The target is the PUA domain of probable tRNA pseudouridine synthase B from Methanosarcina mazei.

Target sequence: LPKIILRDSAVDAICSGASLAVPGITGLDSNLAEGELTGLFTLKGELVALAKAKMTTEEILKASAGIAASPIRVLM

Starting nanobody, numbered sequentially along the chain: EVQLVESGGGLVQPGRSLTLSCAASGFTSEIQAMGWYRQAPGKQRELVAAILGELTYYADSVKGRFTISRDNAKNSIYLQMNSLRPEDTALYYCAARTYTEAYQYWGQGTQVTVSS

This is the structural model for those sequences.
């Protein structure tokens, strides 16, 4: 399962069902593909939600903005 | 605000190596990602390598030859460029992105020229 690591300030929004924007990311996997199932994790490694990736790793590294993932199921 | 200062560019022969350095200063705690871009004359600027958290990323054209690294104590990143080729000739820029949507910070660039 590819991982996206959330900055602490993004966790509450994801728990409320918000989509994840690029500024909310503090870590990610090298092989994230658009449309792929991904896990949204806290810095402590806790799974917050399952989400659909909207951007690739390369796109996230090149863009300062945009929706990187949309939650499918919030688990926290 | 973040300031970036590159160094280490130069003229080298094909097959040789160079190490680029980039020191960051200012509000470095707000940096989300850092990396290296390059631009050859007449071409678009391209991402060469980047660090975000524990992730390192490399463009296909440099995988296996270039290595990006970070020294958090010095707020610096480095690009070790091995097995240099003439097509690596470019102005190399250090870049930093903060968590804010509005900014990506750039250094002045350091020239790398690979020529026999």
């Amino acid at each position: 399962l590819p991982k996206i690591i959330l900055r602490d300030s993004a966790v509450d929004a994801i728990c409320s069902g918000a989509s994840l924007a690029v500024p909310g990311i503090t870590g990610l996997d090298s092989n994230l593909a658009e449309g792929e199932l991904t896990g949204l994790f806290t810095l402590k490694g806790e799974l917050v939600a399952l989400a659909k990736a909207k951007m690739t790793t390369e796109e996230i590294l090149k863009a300062s903005a945009g929706i990187a993932a949309s939650p499918i199921r919030v688990l926290m | 605000e973040v300031q970036l200062v590159e160094s280490g560019g130069g003229l080298v022969q094909p097959g040789r190596s160079l190490t680029l350095s980039c020191a960051a200063s200012g509000f470095t705690s707000e940096i989300q990602a850092m990396g290296w871009y390059r631009q050859a004359p007449g071409k678009q600027r391209e991402l060469v390598a980047a660090i975000l958290g524990e992730l390192t990323y490399y463009a296909d054209s440099v995988k296996g030859r270039f290595t990006i690294s970070r020294d958090n104590a010095k707020n610096s990143i480095y690009l070790q460029m091995n097995s240099l080729r003439p097509e690596d000739t470019a102005l190399y820029y250090c870049a930093a992105r903060t968590y804010t949507e509005a900014y990506q910070y750039w250094g002045q660039g350091t020239q790398v020229t690979v020529s026999s």

Every structure and outcome here is a computed prediction, and none comes from measurement.

## Round 1

Problem: What does G53T + Y99Q do to the starting nanobody?

Solution: The pair is predicted to be very harmful. In the starting binder, Y99 of CDR3 lies against target R7 and T26 and hydrogen bonds to T26, while G53 of CDR2 only grazes T26. The variant cannot be placed reliably on the target. Losing the aromatic ring or the glycine's flexibility could be responsible. The starting design remains the current lead.

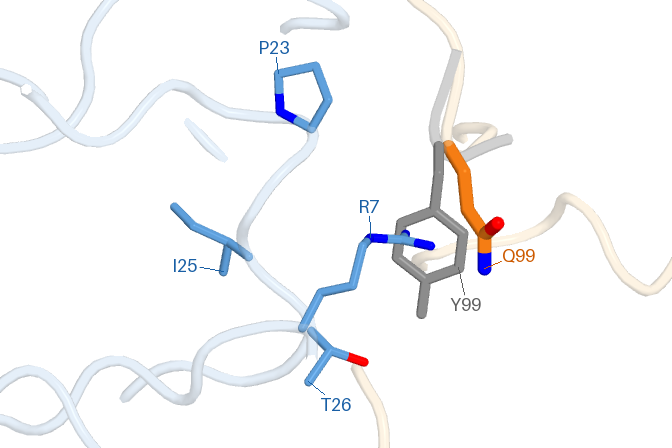
Y99Q near target R7, P23, I25 and T26, with the old side chain gray, the new one orange and target residues blue. Throughout, dashed lines are the polar contacts of just the one model drawn; some don't hold up in repeat predictions, and the text doesn't count them.

## Round 2

Problem: How does the binder fare with G53S + Y99F?

Solution: These replacements are predicted to be harmful. F99 still rests on target R7 and T26 but has no hydroxyl to bond with T26. S53 brushes target T26 and G27, and the neighboring binder L52 loses its packing on both. Either the missing bond or the disturbed CDR2 might explain the result.

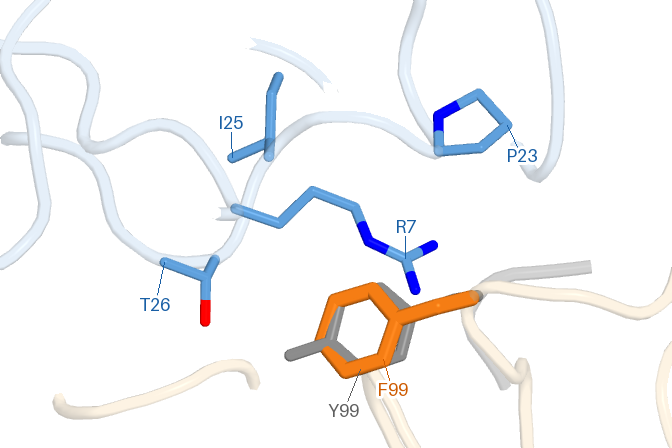
Y99F beside target R7, P23, I25 and T26.

## Round 3

Problem: What follows from R97T + Q104A in CDR3?

Solution: The prediction is a very harmful change. Binder R97 hydrogen bonds to the backbone of target I60, L61 and A63, where a helix gives way to a loop, whereas Q104 has no steady contact. The variant has no dependable binding position. The arginine is the likelier cause, though this round does not separate the two.

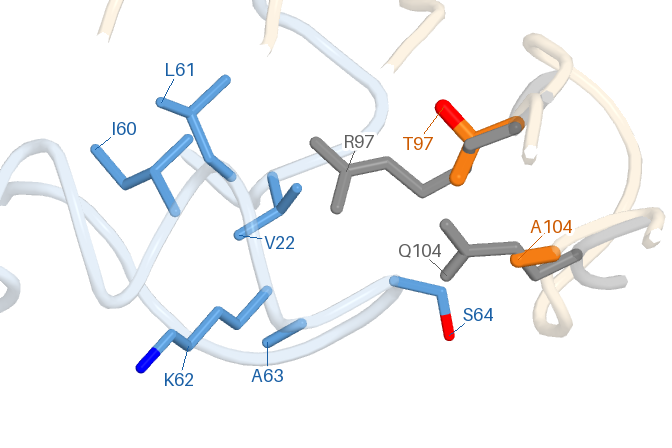
R97T + Q104A with target V22 and I60 through S64.

## Round 4

Problem: What is the effect of Y57A in CDR2?

Solution: Y57A is predicted to be harmful. The tyrosine lies on E58 and L61 of the target helix and hydrogen bonds to E58. Alanine touches target L61 and K62 but gives up E58, and binder L52 slips off target G27. A new backbone hydrogen bond from binder Y58 to target K62 apparently does not make up the loss.

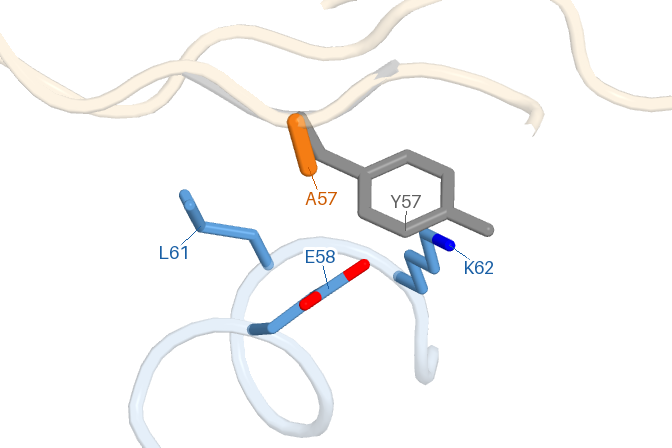
Y57A next to target E58, L61 and K62.

## Round 5

Problem: How does A33V in CDR1 compare with the current lead?

Solution: It is predicted to be very helpful. Binder A33 has no steady target contact, and valine only just reaches target L61. Elsewhere, binder L52 gains packing on target I25. These changes are small for so large an effect, but the extra hydrophobic bulk may support the neighboring loops. A33V is carried forward into the current lead.

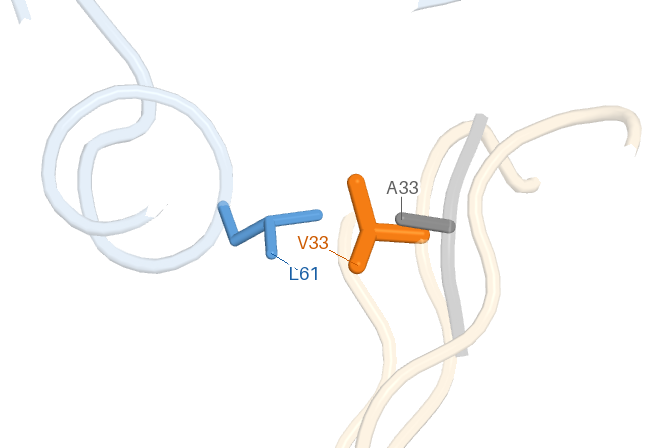
A33V and target L61.

## Round 6

Problem: What happens with L55I + R97N?

Solution: Together they are predicted to be very harmful. In the current lead, L55 of CDR2 sits against target L28, S30 and L61, and R97 bonds to the target backbone at the helix end. No trustworthy complex emerges for the variant. Asparagine probably lacks the reach of arginine, although isoleucine's different branching may contribute.

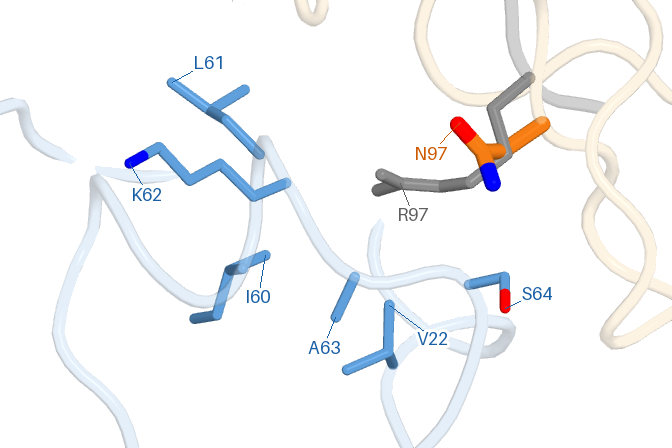
R97N facing target V22 and I60 through S64.

## Round 7

Problem: What does Q32R in CDR1 change?

Solution: This replacement is predicted to be harmful. The glutamine hydrogen bonds to the backbone of target V22 and I25, a job suited to an amide that can both donate and accept. Arginine bonds instead to the backbone of target A63, already a partner of binder R97. R97 trades its bonds to target I60 and L61 for one to K62, and binder L52 leaves target I25. The two arginines may be crowding one site.

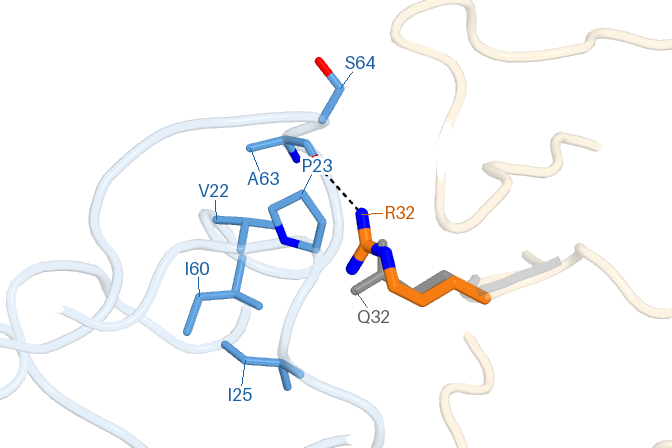
Q32R among target V22, I25, I60 and A63.

## Round 8

Problem: How does G53E + R97Q turn out?

Solution: A very harmful effect is predicted. Binder G53 lies just within reach of target T26, and R97 holds the backbone of target I60, L61 and A63. With both replaced, the binder's placement is uncertain. Glutamine is shorter than arginine and uncharged, so it may fail to span those partners, but the new glutamate could also be at fault.

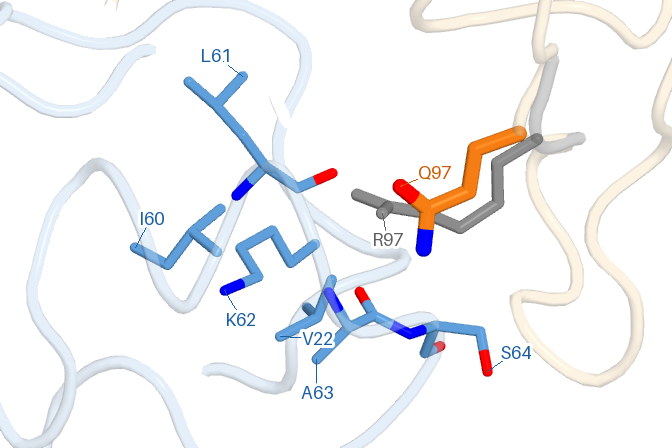
R97Q near target V22 and I60 through S64.

## Round 9

Problem: What does R97T do alone?

Solution: Alone, it is predicted to be very harmful. The arginine makes its backbone bonds and leans on target A63 and S64, while the threonine variant finds no reliable position. This isolates binder R97. Carbonyls left exposed at the end of a helix suit a positively charged hydrogen bond donor, a role that short, neutral threonine probably cannot fill.

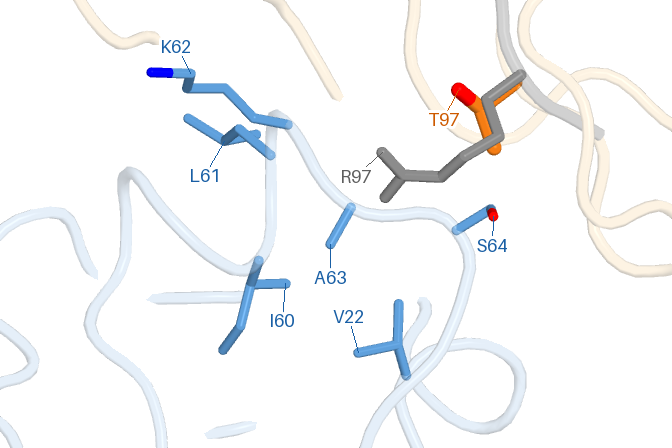
R97T beside target V22 and I60 through S64.

## Round 10

Problem: Where does Y57V leave the design?

Solution: Y57V is predicted to be very harmful. Valine keeps contact with target L61 but loses both the packing and the hydrogen bond at E58. Binder A50, L52 and Y99 also lose packing on target L61, I25 and T26, respectively. As with alanine, a short nonpolar side chain seems unable to bridge E58 and L61 along the target helix.

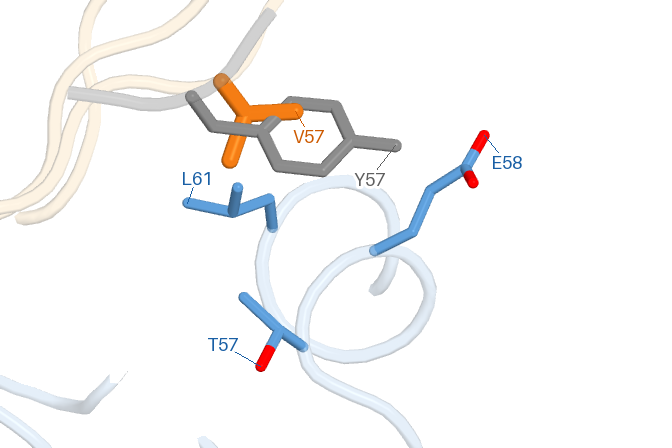
Y57V against target T57, E58 and L61.

## Round 11

Problem: What comes of Y103R + Q104Y in CDR3?

Solution: The combination is predicted to be helpful. Where binder Q104 only skims target K62, Y104 rests against it and hydrogen bonds to the backbone of target L61. Position 103 grazes target S64 with either side chain. Binder Y57 gains packing on target T57, while binder A102 loses a backbone bond to S64.

The new tyrosine is the more plausible contributor, since its ring can lie along a lysine's carbon chain while its hydroxyl bonds nearby, but neither replacement is tested alone. Both join A33V in the current lead.

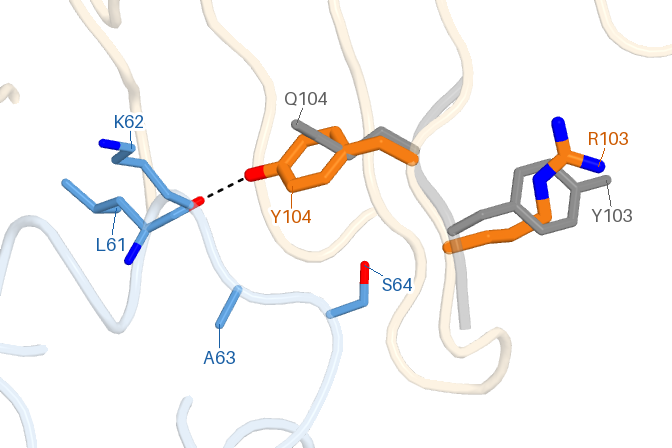
Y103R + Q104Y with target L61, K62, A63 and S64.

## Round 12

Problem: With Y104 in the binder, what does R97T do?

Solution: It is again predicted to be very harmful. R97 still bonds to the backbone of target I60, L61 and A63 in the current lead, and with threonine the binding position becomes unclear. Although Y104 also bonds to the L61 backbone, it does not appear to substitute for the arginine.

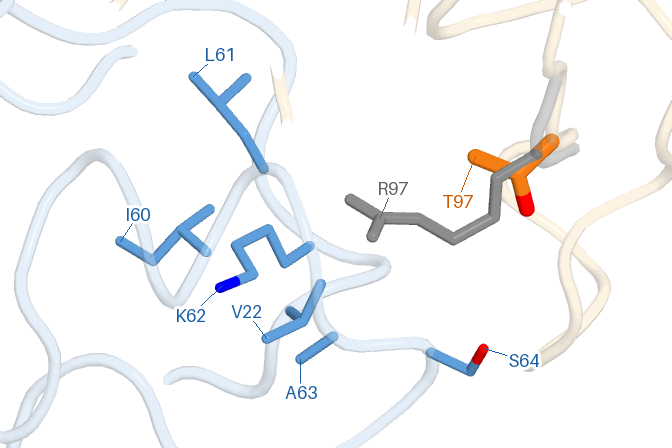
R97T shown with target V22 and I60 through S64.

## Round 13

Problem: How does the binder respond to L52V + Y99A?

Solution: The prediction for this pair is very harmful. L52 of CDR2 spans target I25 through L28 and L61, linking strand and helix, while Y99 covers target R7 and T26. The variant yields no convincing complex. Both replacements shrink a side chain and may leave gaps, but their shares cannot be separated.

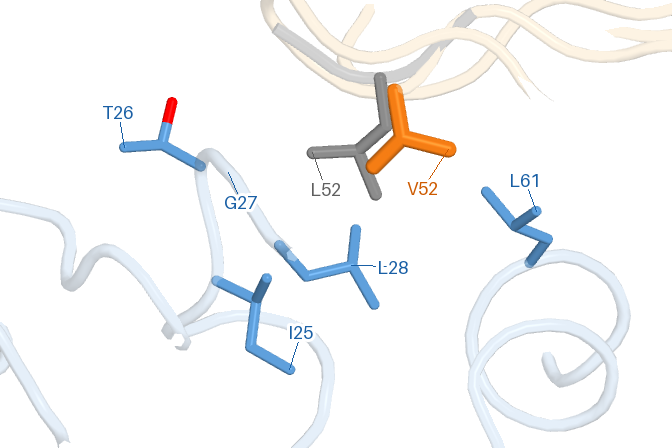
L52V near target I25 through L28 and L61.

## Round 14

Problem: What is the result of Q32R + A102D?

Solution: These two are predicted to be very harmful. Binder position 32 again abandons the backbone of target V22 and I25 for A63, and binder R97 swaps its bond to target I60 for one to K62. In CDR3, D102 turns a light touch on target S64 into a hydrogen bond, which seems too little to offset the rearrangement.

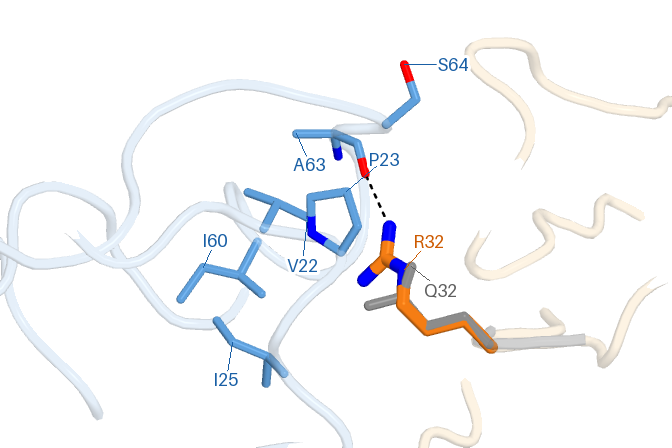
Q32R with target V22, I25, A63 and S64.

## Round 15

Problem: How does Q32R + Y104K compare with the current lead?

Solution: It is predicted to be very harmful. R32 lies against target V22 and P23 and bonds to the A63 backbone, but the glutamine's bonds are gone. K104 hardly meets target K62, whose like charge may repel it, and lacks the tyrosine's bond to L61. Binder R97 shifts from target I60 and L61 to K62, while binder A102 regains its backbone bond to S64. Both replacements plausibly contribute.

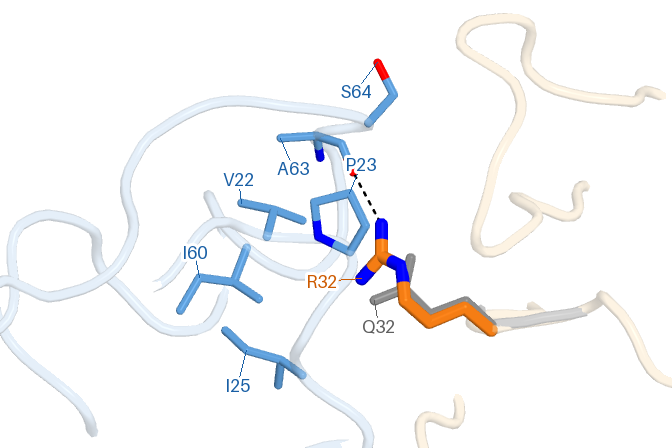
Q32R alongside target V22, P23, I25 and A63.

## Round 16

Problem: What does R97Y + R103N bring?

Solution: The change is predicted to be very harmful. Binder R103 has only a glancing contact with target S64, whereas R97 grips the helix end, and the variant cannot be positioned with confidence. Tyrosine is large, but its single hydroxyl is unlikely to reproduce arginine's fan of hydrogen bonds. A cost from R103N is not excluded.

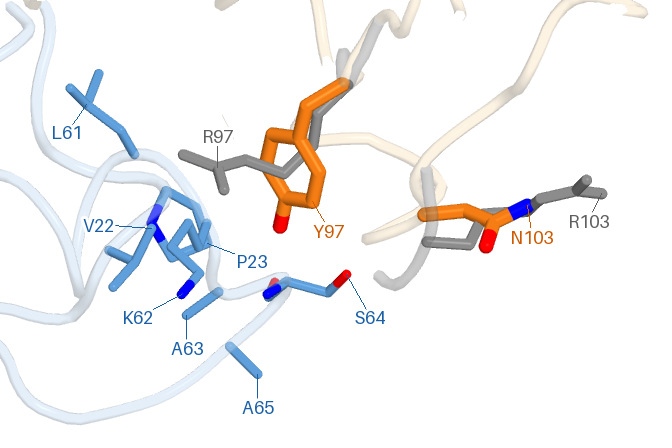
R97Y + R103N near target V22, P23 and L61 through A65.

## Round 17

Problem: What does A102D do by itself?

Solution: A102D is predicted to be harmless, leaving the design about level. Alanine brushes target S64, and aspartate brushes S64 and A65, so the charge probably sits at the interface's edge. This points to Q32R as the main problem in round 14. The current lead keeps A102.

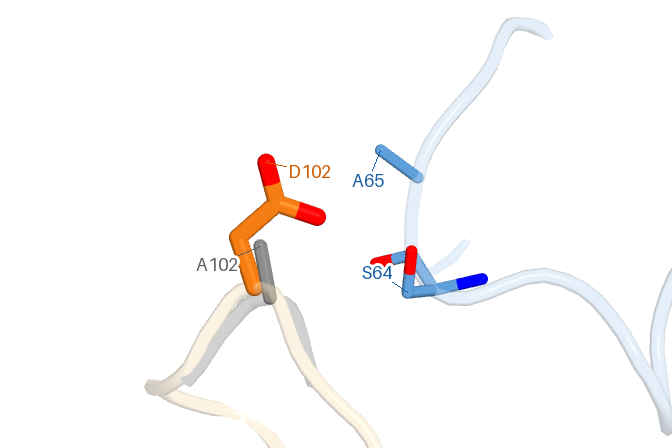
A102D beside target S64 and A65.

## Round 18

Problem: What is the effect of R97T + Y104A?

Solution: The two together are predicted to be very harmful. T97 only skims target A63 and S64, and A104 scarcely reaches S64. The hydrogen bonds from both positions to the target backbone disappear, as does the ring on target K62. Binder V33 now presses on target L61, apparently without compensating.

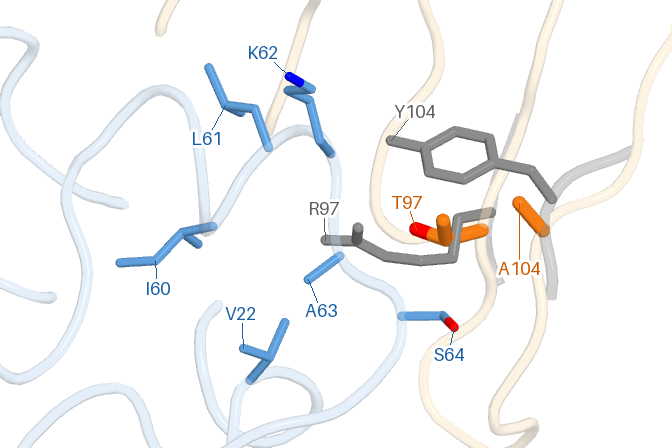
R97T + Y104A with target V22 and I60 through S64.

## What this target wants from a binder

The best design overall is A33V + Y103R + Q104Y. Together these replacements are predicted to be very helpful relative to the start, and the interface is modelled with confidence.

Final sequence: EVQLVESGGGLVQPGRSLTLSCAASGFTSEIQVMGWYRQAPGKQRELVAAILGELTYYADSVKGRFTISRDNAKNSIYLQMNSLRPEDTALYYCAARTYTEARYYWGQGTQVTVSS

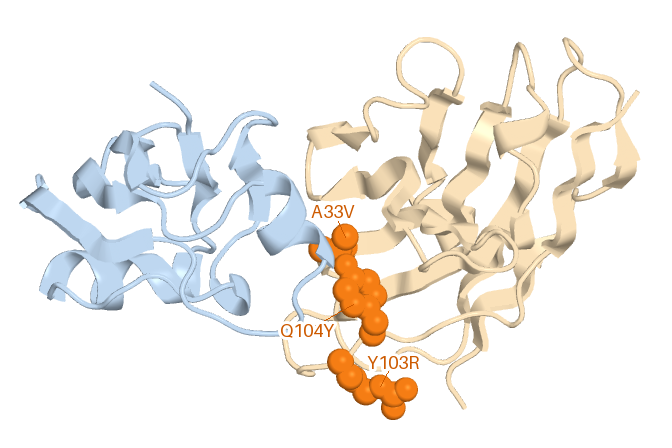
The whole final complex, with the target pale blue, the binder pale orange and side chains that differ from the start as orange spheres.

The predictions favor side chains that hydrogen bond to the target's backbone: arginine at binder position 97 for target I60, L61 and A63, and glutamine at 32 for target V22 and I25. They also favor tyrosines that both pack and bond, with binder Y57 on target E58 and L61, Y99 on target R7 and T26, and Y104 on target L61 and K62. The evidence for Y99 and Y104 comes only from paired replacements.

Around target L61, the favored surface is hydrophobic. Binder L47, A50, L52 and L55 all meet it, with L52 and L55 extending to the target's strand, and valine is preferred to alanine at binder position 33.

The predictions argue against replacing binder R97, putting arginine at 32 or shortening Y57. Replacements at binder L52, G53 and L55 appear only in harmful pairs, so they call for caution, while position 102 tolerates aspartate without a predicted gain.